How does a small protein grip the exposed edge of a β-sheet? Such a site offers backbone groups for hydrogen bonding, but the side chains around them are a mix of charged, aromatic and aliphatic groups that also need suitable neighbours. Here the target was a peptidase C-terminal archaeal/bacterial domain-containing protein from Myxococcia, and the binder was a 69-residue minibinder.

Target sequence: MITWLAPVLWLSSAHADTTEAEACLRPKVWEGYAEGWGVRTMTSTEISDGKTRNYLITLYAGNEYRVQTCSDAGARDLDVLLYSDKGSVVARDNTVDREPVVTFTPSETGTYYLVVYHRAAAVPSGKAAVALAVVYR

Starting binder: DEEEELREKQLNFLKALTSGKDYEYDSDDLDLFKGMTEDEFKELISGFSPDQQEKAINWFKNVYKPLTQ

This is the structural model for those sequences.
């Protein structure tokens, strides 16, 4: 008689899984290399439901930039917004998506605010891992 | 004291924010300004250069407030 063997992992952790987020992001960056995109920044972080991770970055006029993101299964909805140094929204992706992407070609070299907003969690813990890449060509 | 420590954290954050260098911050950093009015914010940064004041005020009004309201 076989006793019930439940999967050990289904309740073992409420943690965000950055490995999953990075694994999702990696093919997008690889595809970008084939299309001529170079990597300016790659990073990953944990963002709780209703919270943001914010990046102050310099972008140069004459380059086309793309911000690619992936989350693990912890997020149902991520938003990505890019603001000018005057506070104007210059690009956004606020569709219901775990892999938002924005593209922007600055007319002025300067400082920009990149905001990743965990708008809606998919899991009770409310935590999501988010990997992002800022690429340029 | 707590009040002086909070002001120091607020000013250090805003100096980094207006420095022109790459910087990362999160919602805990945004919480430093919870409940602050625009007038209180302007007083906080009154010692910054005019250019830094403009950038900080634009951030507070157009980036911070929409994210925290």
């Amino acid at each position: 008689m076989i006793t019930w063997l439940a999967p050990v992992l289904w309740l073992s952790s409420a943690h965000a899984d950055t490995t999953e987020a990075e694994a999702c992001l990696r093919p997008k960056v690889w595809e970008g290399y084939a299309e001529g995109w170079g990597v300016r920044t790659m990073t990953s972080t944990e963002i709780s439901d209703g919270k943001t991770r914010n990046y102050l970055i310099t972008l140069y006029a004459g380059n086309e930039y793309r911000v690619q993101t992936c989350s693990d299964a912890g997020a149902r909805d991520l938003d990505v917004l890019l603001y000018s140094d005057k506070g104007s929204v210059v690009a956004r992706d606020n569709t219901v998506d775990r892999e938002p992407v924005v593209t922007f070609t600055p007319s002025e070299t300067g400082t920009y605010y990149l905001v990743v907003y965990h708008r809606a969690a998919a899991v009770p813990s409310g935590k999501a891992a988010v990997a992002l890449a800022v690429v340029y060509r | 004291d707590e009040e002086e420590e909070l002001r120091e954290k607020q000013l250090n954050f805003l100096k980094a924010l207006t420095s022109g260098k790459d910087y990362e911050y999160d919602s805990d950093d945004l919480d430093l300004f919870k409940g602050m009015t625009e007038d209180e914010f302007k007083e906080l940064i009154s010692g910054f250069s005019p250019d830094q004041q403009e950038k900080a005020i634009n951030w507070f009004k157009n980036v911070y407030k929409p994210l925290t309201q």

Every structure and outcome below came from computational prediction, and none was measured in a lab.

At the start, binder residues 23 to 27 ran along target residues 52 to 56, pairing backbone to backbone. Binder D22 formed a salt bridge with target R40, and E24 and D26 did so with target R53. Binder L17 and the helix carrying W59 and V63 covered the neighbouring surface around target Y113 and Y83. This design was the initial baseline, meaning the best design so far, on which each mutant was built and against which it was judged. Swap positions always refer to the binder.

Swapping E to N at position 24 and L to F at position 30 came out far behind in the prediction. N24 still lay against target Y55, but its link to target R53 went from a salt bridge to a neutral hydrogen bond. F30, like the leucine, only grazed target T52 and N54. Either the lost charge or the added bulk could have been responsible.

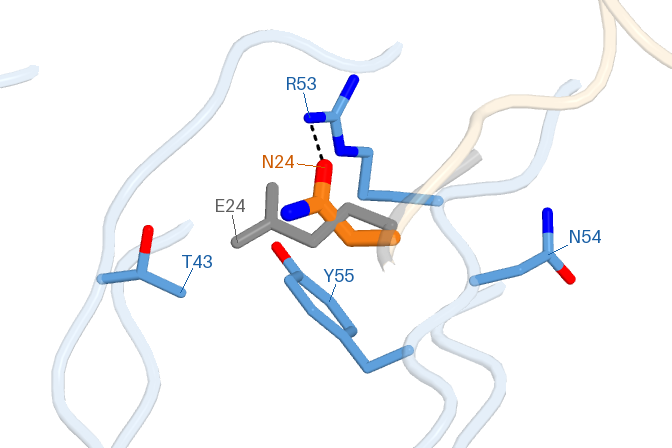
E to N at position 24 near target R53, N54 and Y55, with the old side chain gray, the new one orange and target residues blue. Here and below, any dashes link polar atoms that lie close in one sampled model; the text goes by what most predictions agree on, which may be fewer bonds.

With Y to F at position 23 and L to M at position 30, predicted binding was improved. F23 kept the backbone pairing and packing with target L56, so the hydroxyl seemed dispensable beside that aliphatic side chain. M30 remained marginal to the interface. Binder V63 picked up target Y113 while L17 lost it, and the contacts gave no clear reason for the gain. Both swaps entered the baseline.

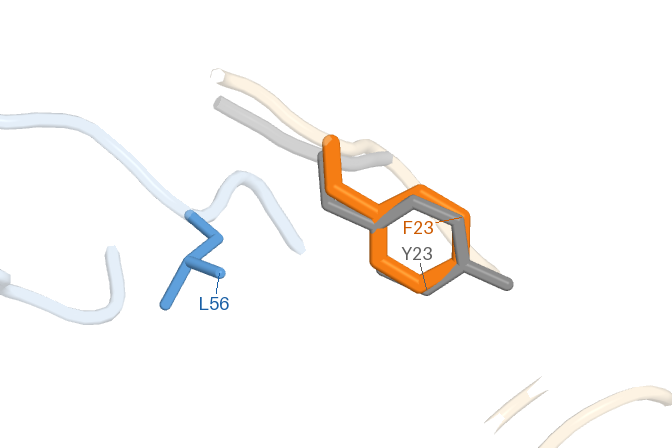
Y to F at position 23 beside target L56.

The mutant with E to H at position 24 and A to L at position 56 was expected to be a stronger binder. H24 traded the salt bridge for a hydrogen bond to target R53 and still packed against R53 and Y55, suggesting that a negative charge was optional here. The new leucine made no lasting target contact, although binder L17 now reached target L56 and Y113, perhaps through a shift in the binder's own packing. Both swaps were kept.

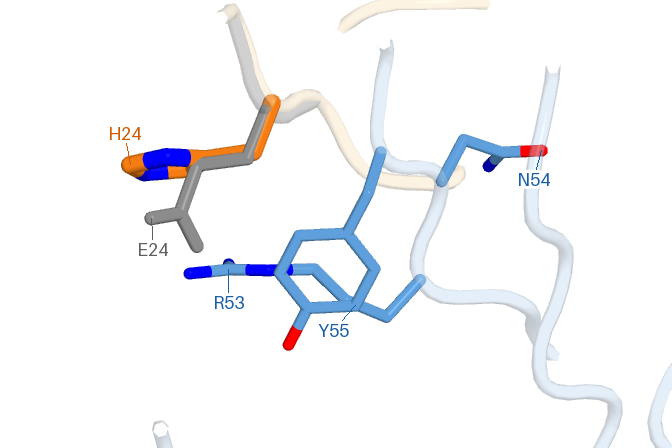
E to H at position 24 with target R53, N54 and Y55.

Predicted binding was reduced by H to F at position 24 with N to Q at position 58. Phenylalanine rested on target R53 and Y55 but could not supply histidine's hydrogen bond. Q58 touched target K86 as asparagine had. Elsewhere, binder K55 lost its salt bridge to target D85, so the cost may have been spread across the interface.

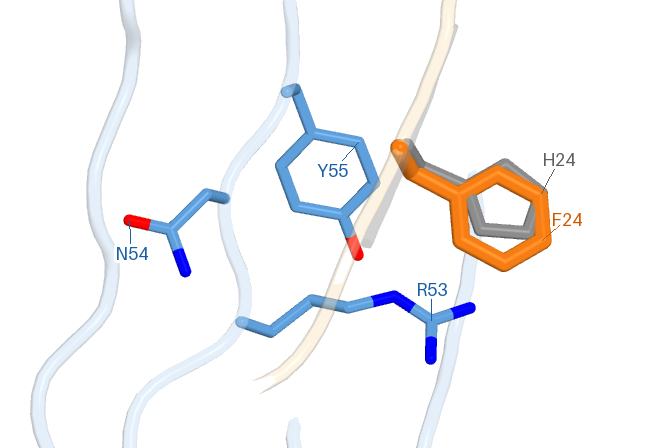
H to F at position 24 next to target R53, N54 and Y55.

Y to K at position 25 with N to E at position 58 fell far behind in the prediction. No reliable binding pose emerged, so there were no new contacts to read. Y25 had paired with the backbone of target N54 and packed against that residue, and a flexible, charged lysine may have been a poor substitute for the ring.

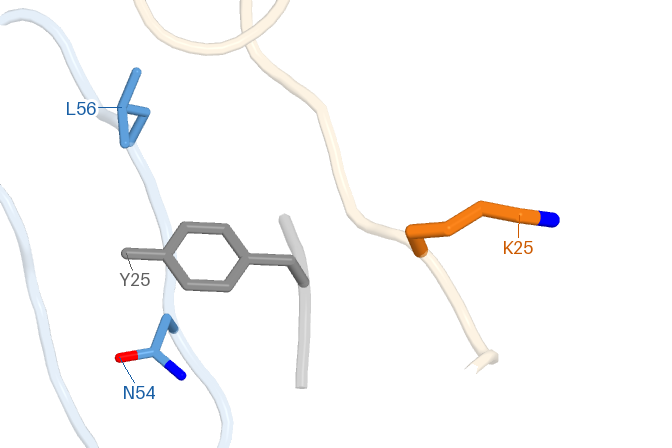
Y to K at position 25, laid onto the earlier design's pose, near target N54 and L56.

Y to S at position 25 with N to S at position 62 was expected to be a much weaker binder. Again the model could not place it with confidence. Serine removed the ring at 25 and shortened the side chain at 62, which had hydrogen bonded to the backbone of target K86. Losing the ring was common to both unplaced mutants, making it a plausible cause.

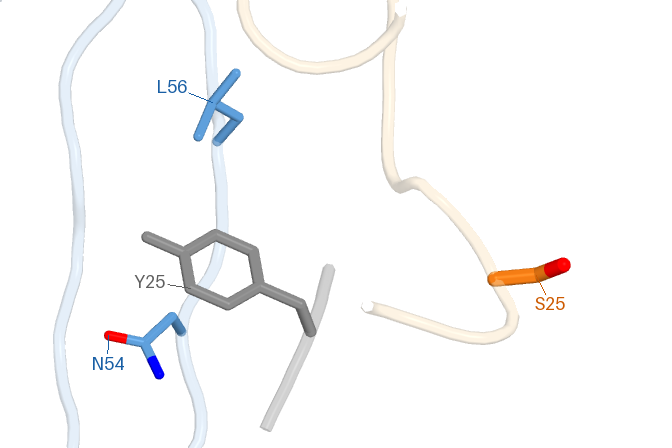
Y to S at position 25, superimposed on the earlier design's pose, with target N54 and L56.

A mutant carrying D to N at position 22 and N to D at position 62 came out behind in the prediction. Neutral N22 lost the salt bridge to target R40. D62 stayed against target G87 but lost the hydrogen bond to the K86 backbone, as would be expected if that bond needed asparagine's amide as a donor.

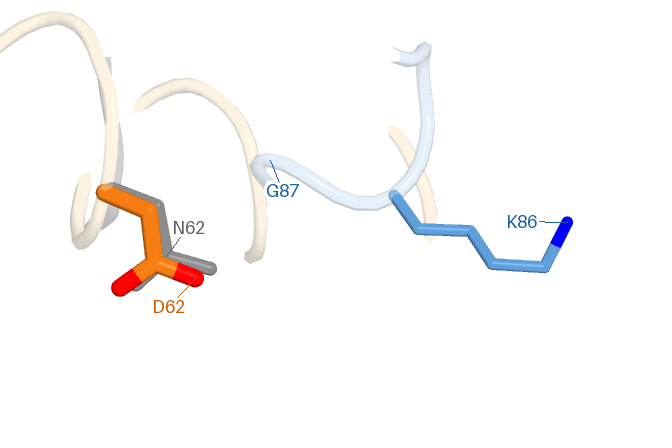
N to D at position 62 beside target K86 and G87.

For H to P at position 24 with L to Q at position 32, predicted binding was improved. P24 gave up target R53 and packed only on Y55, while neither residue at 32 held a target contact, so the contacts did not explain the gain. The backbone pairing came from positions 23 and 25, which plausibly left room between them for a proline to stiffen the strand. Both swaps joined the baseline.

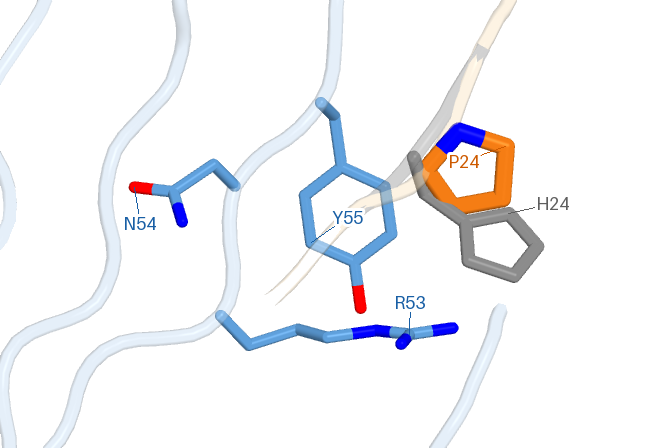
H to P at position 24 with target R53, N54 and Y55.

L to R at position 17 with D to N at position 22 sharply reduced predicted binding. Arginine lay against target L56 instead of Y113, and N22 again lacked the R40 salt bridge. Putting a charge where leucine had covered an aromatic ring probably added to the cost.

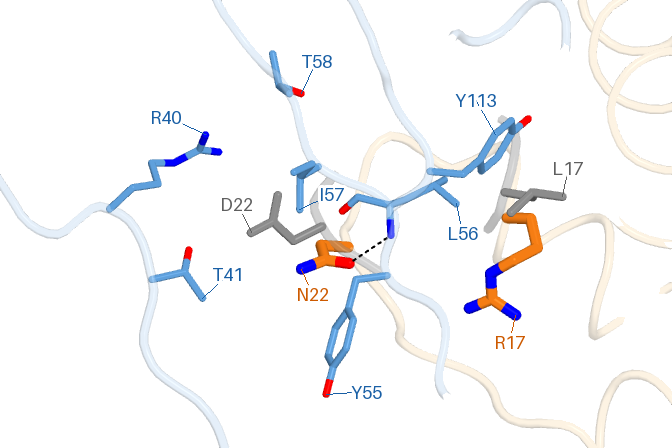
L to R at position 17 and D to N at position 22 among target R40, L56 and Y113.

The pairing of A to G at position 16 and L to R at position 17 finished far behind in the prediction. R17 touched target L56 and hydrogen bonded to Y113, but binder F23 lost its packing on L56. Glycine gave up alanine's faint contact with that same leucine and may also have loosened the helix.

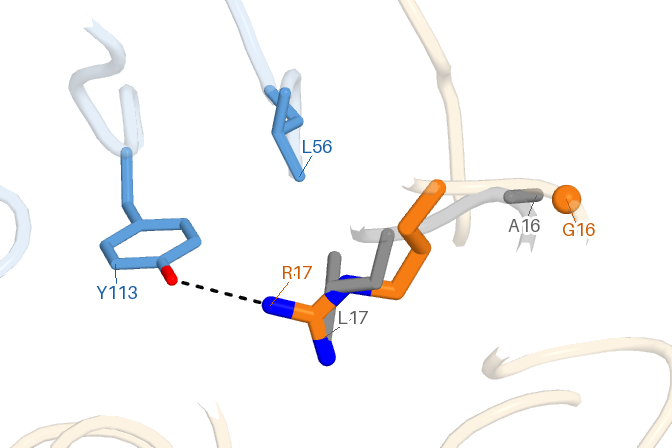
A to G at position 16 and L to R at position 17 near target L56 and Y113.

With F to Y at position 23 and D to W at position 26, the mutant was expected to be a far weaker binder. It had no dependable pose. Tyrosine at 23 had been accommodated in the starting design, so suspicion fell mainly on the bulky tryptophan, which replaced the acid paired with target R53.

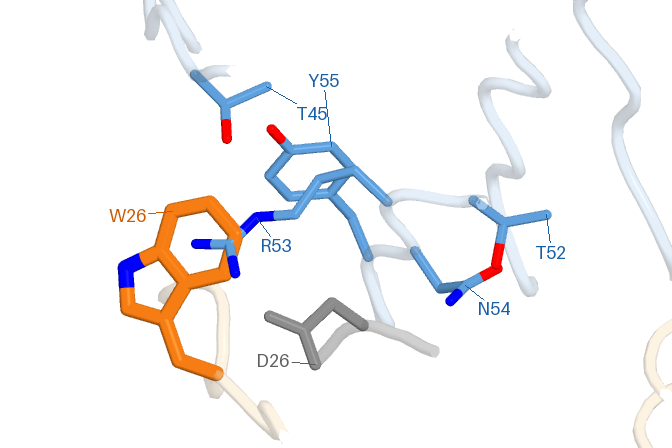
D to W at position 26, laid onto the earlier design's pose, near target T52, R53 and N54.

Predicted binding was reduced after D to N at position 26 and M to L at position 30. N26 kept only a hydrogen bond to target R53 in place of the salt bridge, and L30 lost methionine's light touch on target T52 and N54. Binder S27 also lost a hydrogen bond to T52. A new salt bridge from binder D28 to target K51 apparently did not compensate.

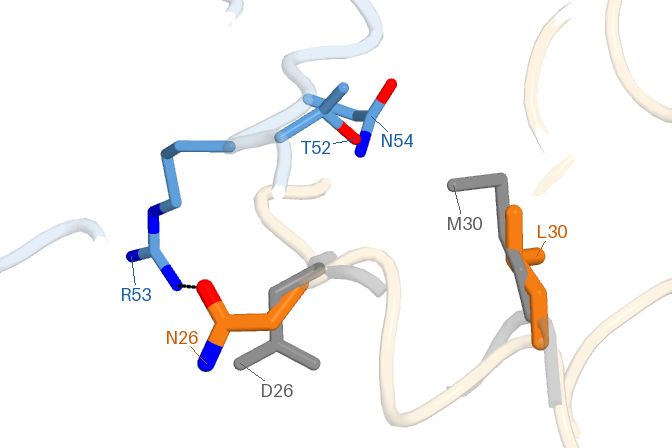
D to N at position 26 and M to L at position 30 with target T52, R53 and N54.

Y to F at position 25 with S to D at position 27 landed far behind in the prediction. F25 reproduced the tyrosine's contacts with target N54. D27 still hydrogen bonded to target T52 but no longer paired with it backbone to backbone. That pointed toward position 27, without clearing the missing hydroxyl at 25.

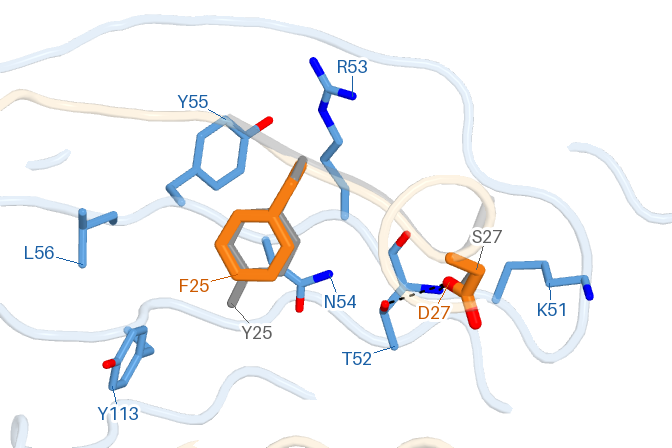
Y to F at position 25 and S to D at position 27 near target K51, T52 and N54.

A to V at position 16 with L to I at position 17 greatly reduced predicted binding. V16 only brushed target L56, as alanine had, and I17 lost leucine's firm contact with target Y113. Hydrophobicity alone seemed insufficient, perhaps because β-branched residues have a different shape and suit helices less well.

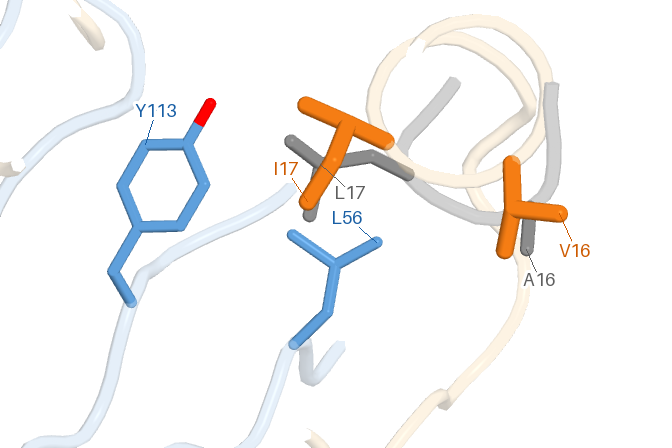
A to V at position 16 and L to I at position 17 beside target L56 and Y113.

The mutant with Y to W at position 25 and N to E at position 58 was expected to be a weaker binder. W25 kept the backbone bonds to target N54 and spread onto target Y55, L56 and Y113. E58 still touched target K86, but binder N62 lost its hydrogen bond there. Since E58 was shared with the unplaced K25 mutant, the comparison favored a ring over lysine at 25.

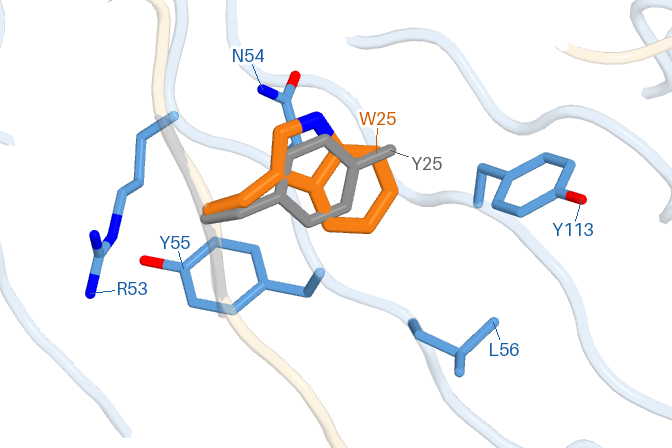
Y to W at position 25 among target N54, Y55, L56 and Y113.

P to L at position 24 with S to T at position 27 came out far behind in the prediction. L24 added packing on target R53, but T27, like D27, lost the backbone pairing with target T52. Binder L17 also slipped off target Y113. Threonine's extra methyl may have crowded the end of the paired strand.

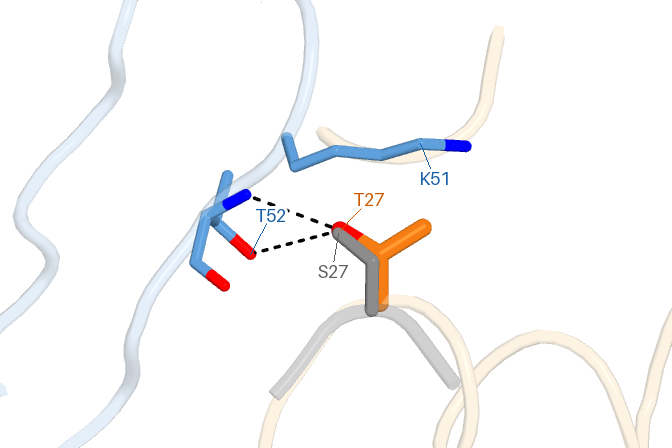
S to T at position 27 next to target K51 and T52.

Predicted binding was much reduced with S to H at position 27 and V to Y at position 63. H27 retained serine's contacts with target K51 and T52, and Y63 retained valine's with target Y83 and Y113. However, binder L17 lost target Y113 and binder K55 lost target D85, hinting that the larger side chains had nudged the binder out of place.

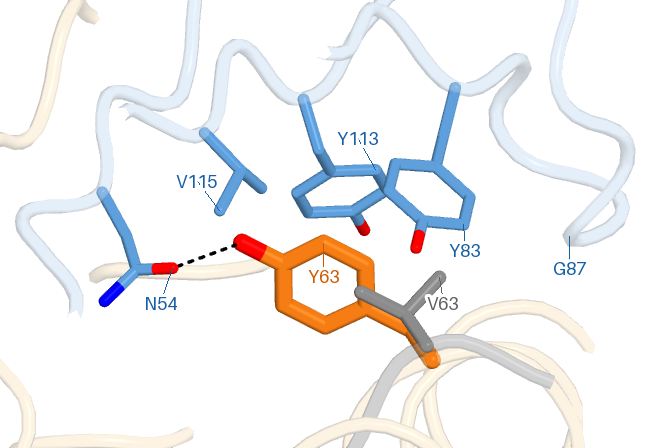
V to Y at position 63 among target Y83, G87, Y113 and V115.

The best design overall was therefore the baseline carrying F23, P24, M30, Q32 and L56, which was expected to be a much stronger binder than the start and had a confidently modelled interface.

Final binder: DEEEELREKQLNFLKALTSGKDFPYDSDDMDQFKGMTEDEFKELISGFSPDQQEKLINWFKNVYKPLTQ

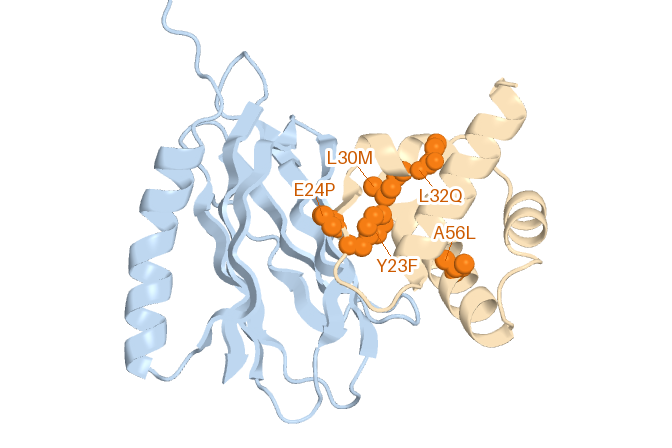
The whole final complex, with the target pale blue, the binder pale orange and the side chains that differ from the start as orange spheres.

Because the swaps came in pairs, preferences at single positions remained inferences. Above all, the predictions favored a binder strand pairing with target L56, N54 and T52 through positions 23, 25 and 27, with phenylalanine at 23, tyrosine at 25 and a small serine at 27. Aspartates at 22 and 26 suited target R40 and R53, while position 24 could drop its charge and carry proline against target Y55. Beside the strand, the favored arrangement had binder L17, W59 and V63 covering target Y113, L67 on target V115 and Y117, K55 paired with target D85, and N62 bonded to the backbone of target K86. The predictions argued against removing the ring at 25, neutralizing either aspartate, enlarging 27, or putting charged or β-branched residues at 17.